The target is a YqcC-like domain-containing protein from Gammaproteobacteria.

Target sequence: MTSHEALMEALERLVATLRSVDMWRVEEPPAAAFDSQQPFCVDTMELPQWLRYVFVARLETLAETEAPLPATCSVAPAIDTWLKEASPSVRRVVTEAVAEVDRIVTEA

Starting binder: SRETREELIRRMAYNQAKHADAWLAEKMREAEREISEDEELSEEEKAEERAEAERFYGSASQAMIQFVTPEELAEIARQ

Folding the sequences together gives this model.
């Protein structure tokens, strides 16, 4: 299994997780939201919007086109902190799914 | 003209990557000031707070740089 194939499978699991906790069905941000100078576009997007329309969207494109993957990916720690007020189960399953993506990209 | 989402993401990633090191340095300075000034924390609790800040802000700064190409990172480093 190539790193790109493994990445696509992990992204599919992340999307399924986000759907299961009602974090996937969110509107695409307007173009201006992508002008943010803040990590996760915290000033212009909600976390689910960033996950779908930046994180997942970019990585899916790289996997599908077999393009070079980023050298490192370490988003899960910040996601864990952002979800500290969510239910413990939502926090755990989303953070774990993001961490799997982090590991695949970093180890590729 | 209208940009695609992929073009928006790439431009955003480049612009954020240009500032990631400065952003991280500023956030760590703010955190250290707040932690060192907190008279209710023990030294062990302060160490825990510093480690948490490093994990969080380190992860956030990675999110600012992770989608630029190696060539773009090299270009930014030369600026």

Every structure and outcome here is a computational prediction, not a measurement.

Step 1. What do G58N and Q62N, both in helix 2, do to the starting binder?

Prediction: The pair scores far above the start and becomes the running best. Binder Asn62 keeps the hydrogen bond that glutamine made to target Thr72, and also packs against target Ser74 and bonds to its backbone. Elsewhere, binder His19 gains a hydrogen bond to target Gln37. Binder position 58 has no lasting contact either way, so the shorter amide at 62 is the likelier contributor, though it is not tested alone.

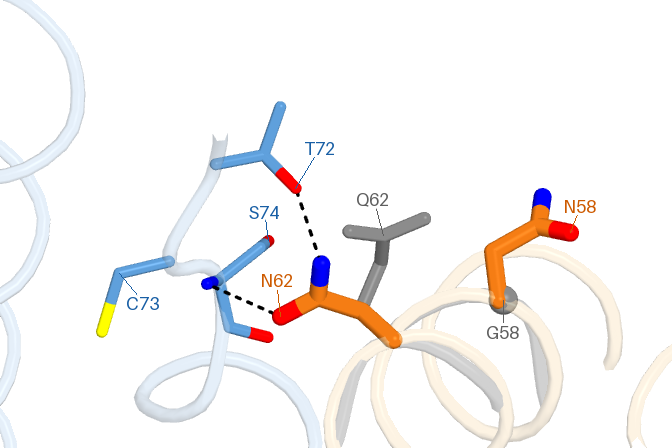
Q62N and G58N near target Thr72, Cys73 and Ser74, with old side chains gray, new ones orange and target residues blue. Throughout, dashed lines are the polar contacts of just the one model drawn; the discussion ignores those that don't recur across predictions.

Step 2. How does N62H compare with the running best?

Prediction: It scores below and is dropped. Binder His62 still touches target Ser74 but loses the hydrogen bonds to it and to Thr72. The ring probably cannot place its polar atoms as the amide does, and new polar contacts elsewhere do not compensate.

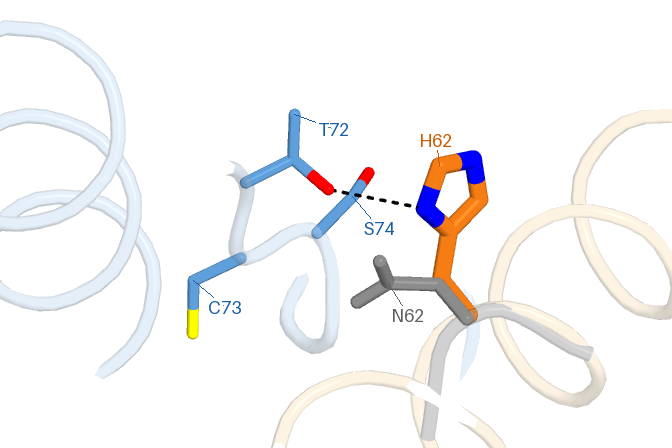
N62H beside target Thr72, Cys73 and Ser74.

Step 3. What follows from E43D and A60F in helix 2?

Prediction: They are expected to reduce affinity sharply. Binder position 43 stays off the interface. Binder Phe60 keeps alanine's contacts with target Pro39 and Phe40 and reaches Ala78, but binder Phe56 loses that same Ala78, and binder Ser59 loses its bond to target Ser74. The ring may crowd its neighbours.

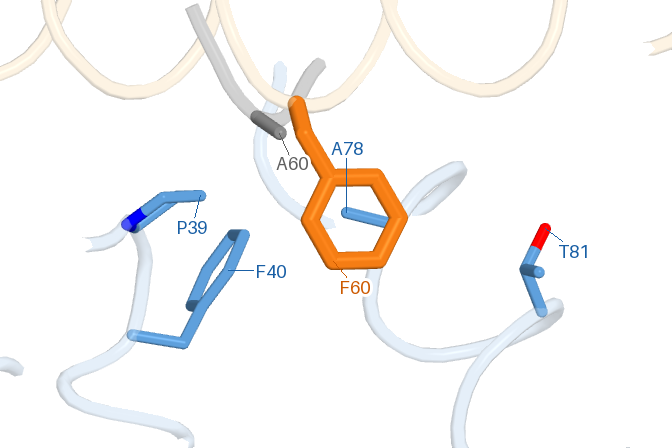
A60F among target Pro39, Phe40, Ala78 and Thr81.

Step 4. What about R11M in helix 1 with S59K in helix 2?

Prediction: This design scores far below the running best. Binder Arg11's salt bridge to target Asp35 disappears, as do binder Ser59's hydrogen bonds to the target backbone at Ser74, Val75 and Ala78. Neither replacement finds a stable partner, so either loss could be responsible.

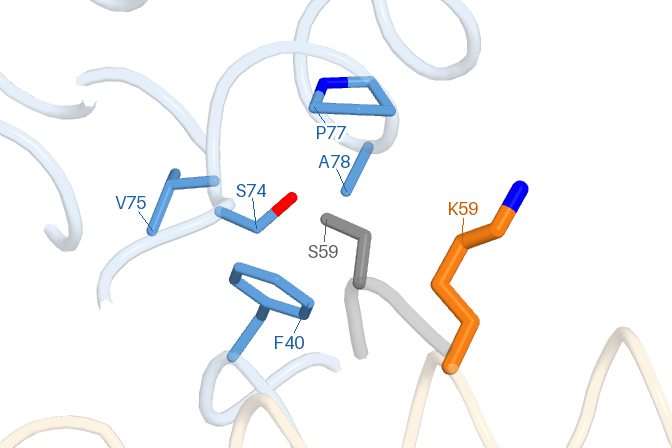
S59K with target Phe40, Ser74, Val75, Pro77 and Ala78.

Step 5. How does I9W in helix 1 fare?

Prediction: A large drop in affinity is expected. Binder Trp9 retains isoleucine's contacts with target Phe34 and Arg58, adding Ala57 and a bond to the Tyr53 backbone. However, binder Arg5, Met12 and Phe67 lose their packing against target Tyr53, Cys41 and Phe55, respectively. The bulky indole seems to gain its contacts at the expense of the wider fit.

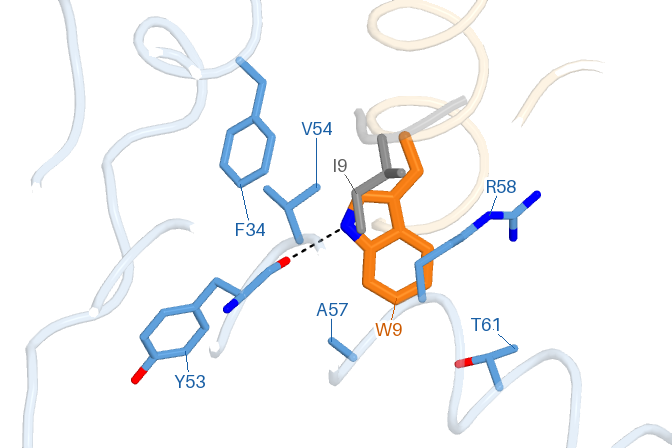
I9W with target Phe34, Tyr53, Ala57 and Arg58.

Step 6. What happens when helix 2 takes S59I and A63D?

Prediction: The result scores far below the running best. Binder Ile59 has no hydroxyl for serine's hydrogen bonds and only grazes the target. Binder Asp63 gains a bond to the backbone of target Phe40, but brings a charge where alanine made nonpolar contact. Both changes could be costly.

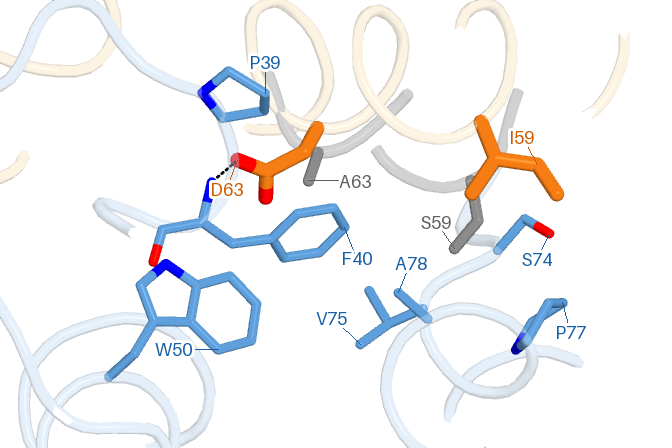
S59I and A63D near target Pro39, Phe40, Ser74 and Pro77.

Step 7. Does M28L in helix 1 change anything?

Prediction: It scores about level with the running best and is not kept. Neither side chain holds a contact with the target, which fits a neutral exchange.

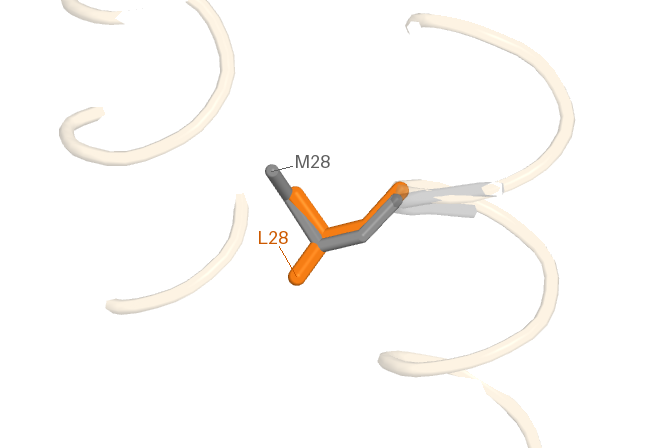
M28L, with no target residue near enough to draw.

Step 8. What is the effect of R10I in helix 1 and M64F in helix 2?

Prediction: Together they are expected to reduce affinity greatly. Binder Ile10 replaces a like charge near target Arg58 with packing, and binder Phe64 adds target Gln38 to methionine's contact with Pro39. Both look helpful locally, yet binder Asn62 loses its bond to target Ser74 and binder Phe67 leaves target Pro70, which may outweigh the gains.

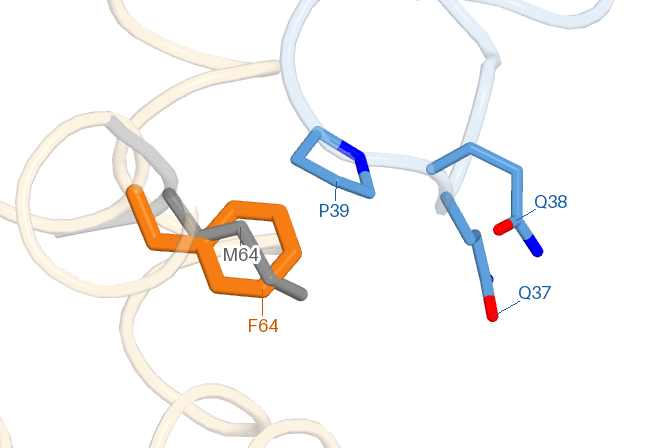
M64F beside target Gln37, Gln38 and Pro39.

Step 9. Where do R55N and N62F in helix 2 leave the design?

Prediction: It scores below the running best. Binder position 55 only brushes target Pro77, before and after. Binder Phe62 rests against target Thr72 and Ser74 without asparagine's hydrogen bonds, suggesting, as histidine did, that packing is a poor substitute here.

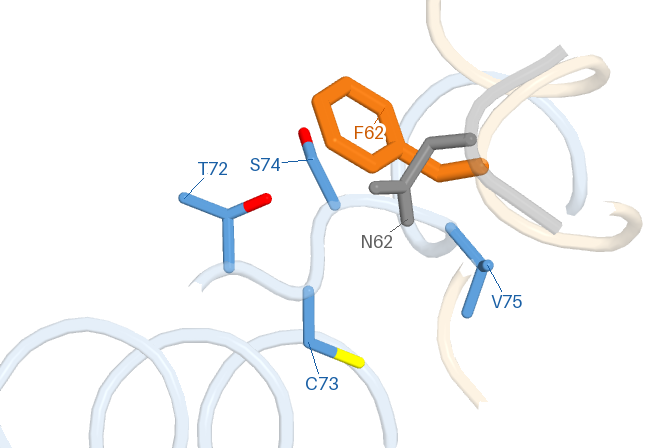
N62F with target Thr72, Cys73, Ser74 and Val75.

Step 10. What does L8V do in helix 1?

Prediction: This mutation is expected to reduce affinity steeply. Binder Leu8 spans target Ala31 and Phe34, whereas valine reaches only Phe34. Shorter reach, perhaps with valine's weaker preference for helices, is a plausible cause.

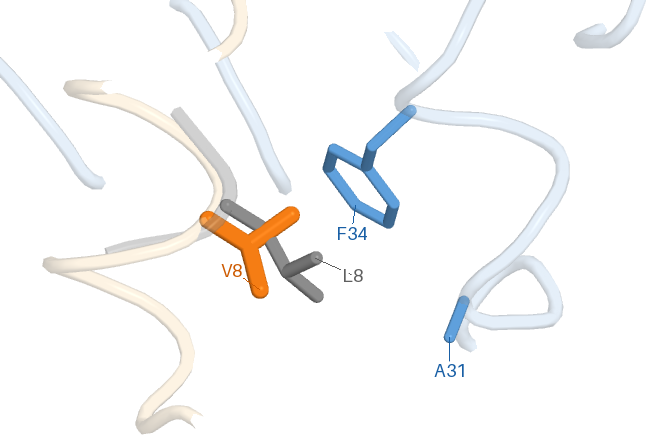
L8V next to target Ala31 and Phe34.

Step 11. How does the design respond to S61H in helix 2?

Prediction: It scores above the running best, and S61H is carried forward. Neither serine nor histidine steadily touches the target. Nearby, binder Ala63 gains packing against target Trp50, so the effect may be indirect, but the contacts offer no firm explanation.

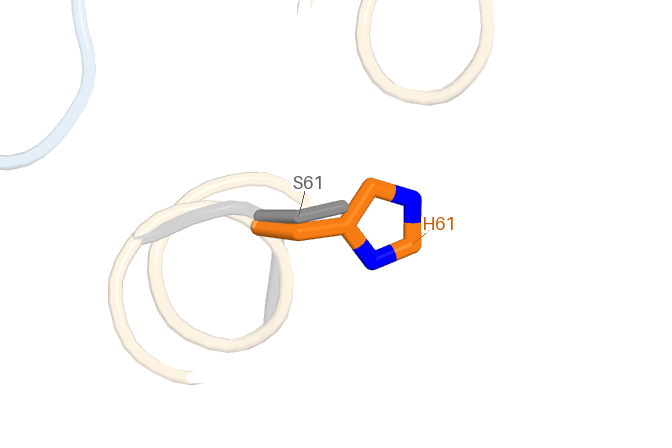
S61H, with no target residue close enough to show.

Step 12. What comes of A63V in helix 2 and V68A in the following loop?

Prediction: The pair is expected to reduce affinity. Binder Val63 adds target Pro39 and Val75 to alanine's contacts with Phe40 and Trp50, while binder position 68 has no regular target partner either way. The contacts do not explain the decline; valine may fit too tightly, or the loop may be altered.

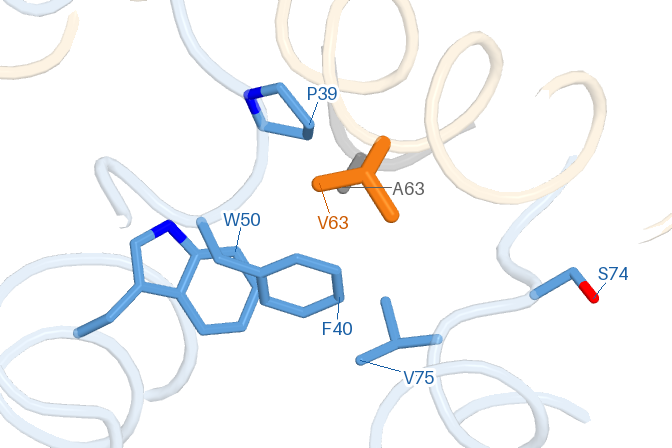
A63V among target Pro39, Phe40, Trp50 and Val75.

Step 13. How do R55M and S59Y in helix 2 perform?

Prediction: They score far below the running best. Binder Arg55 by now packs against target Pro77 and forms a salt bridge with Asp80, and methionine does neither. Binder Tyr59 bonds to the target backbone at Ser74 and Ala78 but no longer Val75, while binder Phe56 loses target Ala78 and Thr81. Lost charge pairing and crowding may both contribute.

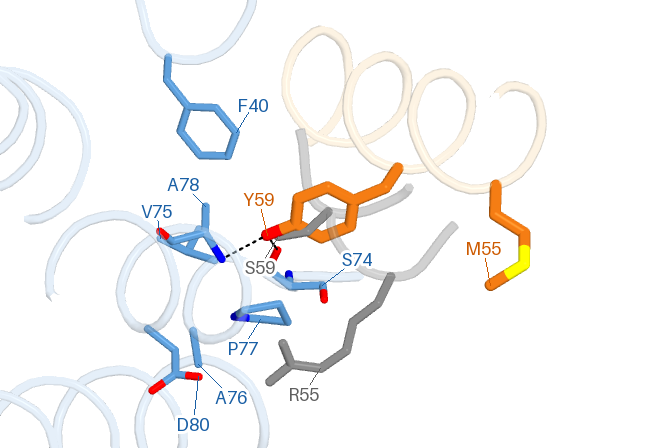
S59Y and R55M with target Ser74, Val75, Pro77, Ala78 and Asp80.

Step 14. What if L8Y in helix 1 accompanies Q66R in the loop?

Prediction: Affinity is expected to fall substantially. Binder Tyr8 keeps leucine's partners, target Ala31 and Phe34. Binder Arg66 settles on target Pro70, where glutamine skimmed a broad, largely nonpolar patch, and binder Ala63 loses target Trp50. Either the larger ring or the new charge could be at fault.

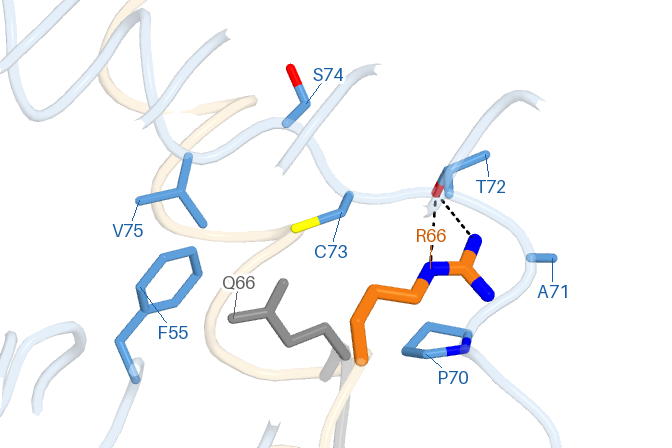
Q66R near target Phe55, Pro70 and Cys73.

Step 15. What does the loop mutation F67K bring?

Prediction: It scores below the running best. Binder Phe67 lies against target Phe55, Arg58, Leu59 and Pro70. Lysine touches target Val54 and Arg58, with a backbone hydrogen bond to the latter, but gives up the rest. Lost hydrophobic packing and a positive charge beside arginine are likely reasons.

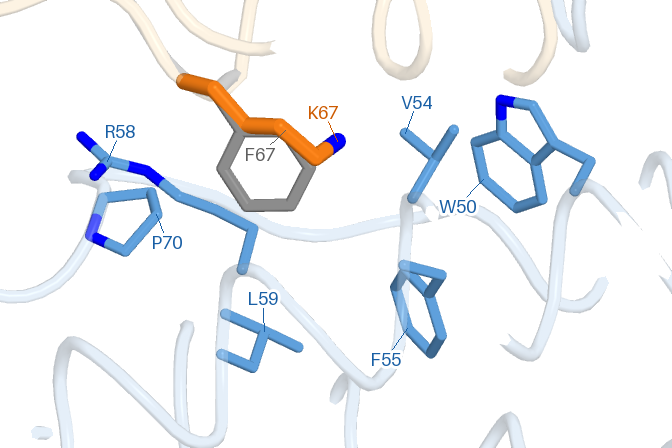
F67K with target Val54, Phe55, Arg58, Leu59 and Pro70.

Step 16. What results from E6D in helix 1 and Q66M in the loop?

Prediction: They are expected to enhance affinity, and both join the running best. Binder Glu6, at this stage bonded to target Thr61, gives way to an aspartate that forms a salt bridge with target Arg58. Binder Met66 packs against target Phe55, Pro70 and Cys73, which glutamine only skimmed. Binder Ile9 also gains target Val54. Charge pairing and nonpolar packing may both help, but their shares cannot be separated.

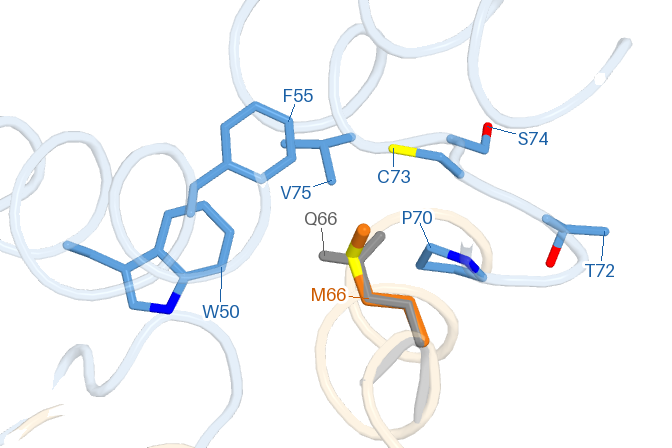
Q66M near target Trp50, Phe55, Pro70 and Cys73.

Step 17. How do D6T in helix 1 and N62F in helix 2 work together?

Prediction: The combination scores below the running best. Binder Thr6 cannot keep the salt bridge to target Arg58. Binder Phe62 lies along target Thr72 through Val75 but forfeits asparagine's bonds to that backbone. Either polar loss could account for the result.

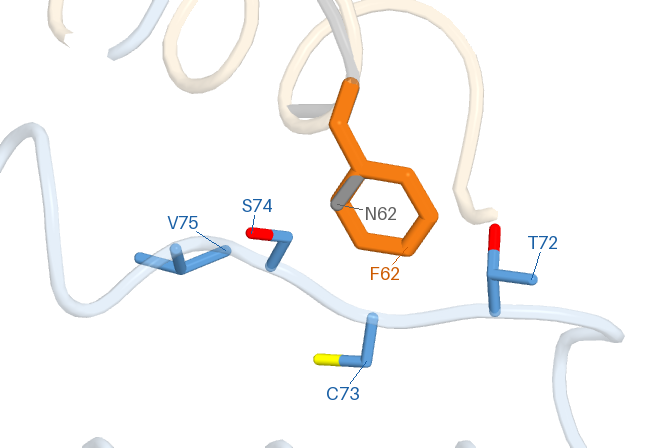
N62F alongside target Thr72, Cys73, Ser74 and Val75.

Step 18. What happens with W23V in helix 1 and F56Y in helix 2?

Prediction: Expected affinity is about unchanged, and the pair is not adopted. Binder Val23 loses tryptophan's hydrogen bond to target Gln38 and most of its contact with Pro39, but binder Lys27 takes up a bond to that glutamine. Binder Tyr56 keeps target Ala78 and Thr81 and adds Phe40. Gains and losses may cancel.

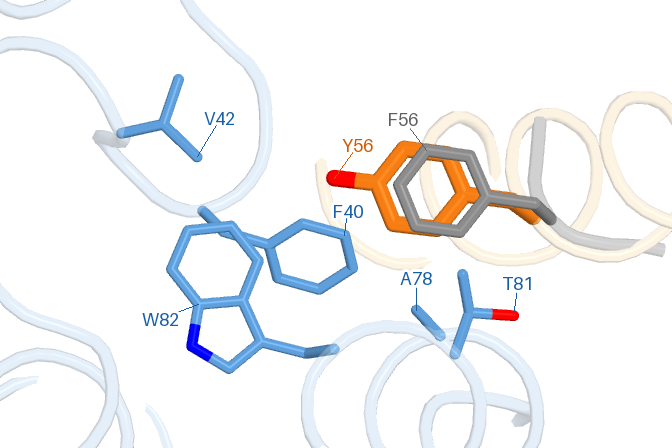
F56Y with target Phe40, Ala78, Thr81 and Trp82.

The best design overall carries E6D, G58N, S61H, Q62N and Q66M. It scores far above the start, and its interface is predicted with confidence.

Final binder: SRETRDELIRRMAYNQAKHADAWLAEKMREAEREISEDEELSEEEKAEERAEAERFYNSAHNAMIMFVTPEELAEIARQ

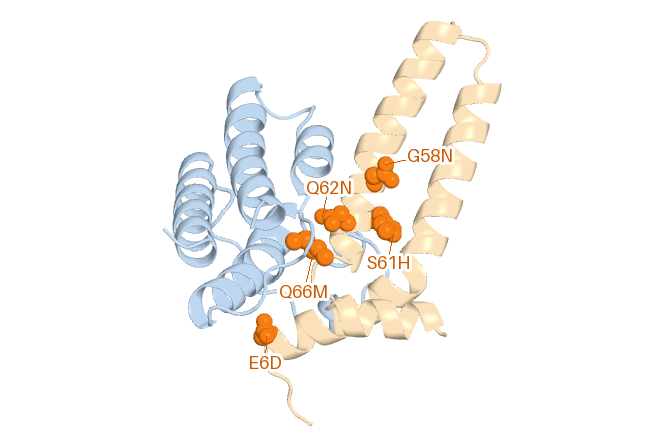
The final complex, with the target pale blue, the binder pale orange and side chains that differ from the start as orange spheres.

On binder helix 1, the predictions favor medium-sized hydrophobic side chains, Leu8, Ile9 and Met12, around target Phe34. Polar contacts flank them: binder Arg5, Asp6 and Arg11 pair with target Glu28, Arg58 and Asp35, respectively, and binder Gln16 bonds to the target backbone at Ser36 and Gln38. Binder positions 5, 12 and 16 are never varied, so their roles rest on modelled contacts alone.

On binder helix 2, the predictions favor compact hydrogen bonders, Ser59 and Asn62, facing the target backbone from Thr72 to Ala78. Alanines at binder positions 60 and 63 appear to suit target Phe40, as an aromatic ring at 56 does target Ala78 and Thr81. Binder His61 is favored without steady contact. In the binder's loop, nonpolar Met66 and Phe67 cover the patch around target Phe55 and Pro70.

The predictions argue most directly against valine at binder position 8, tryptophan at 9, a ring at 62 and lysine at 67. Larger residues at 59, 60, 63 and 64 also look unfavorable, though that evidence comes only from paired mutations. Extra contacts at one position tend not to improve predicted affinity when they cost other residues their fit.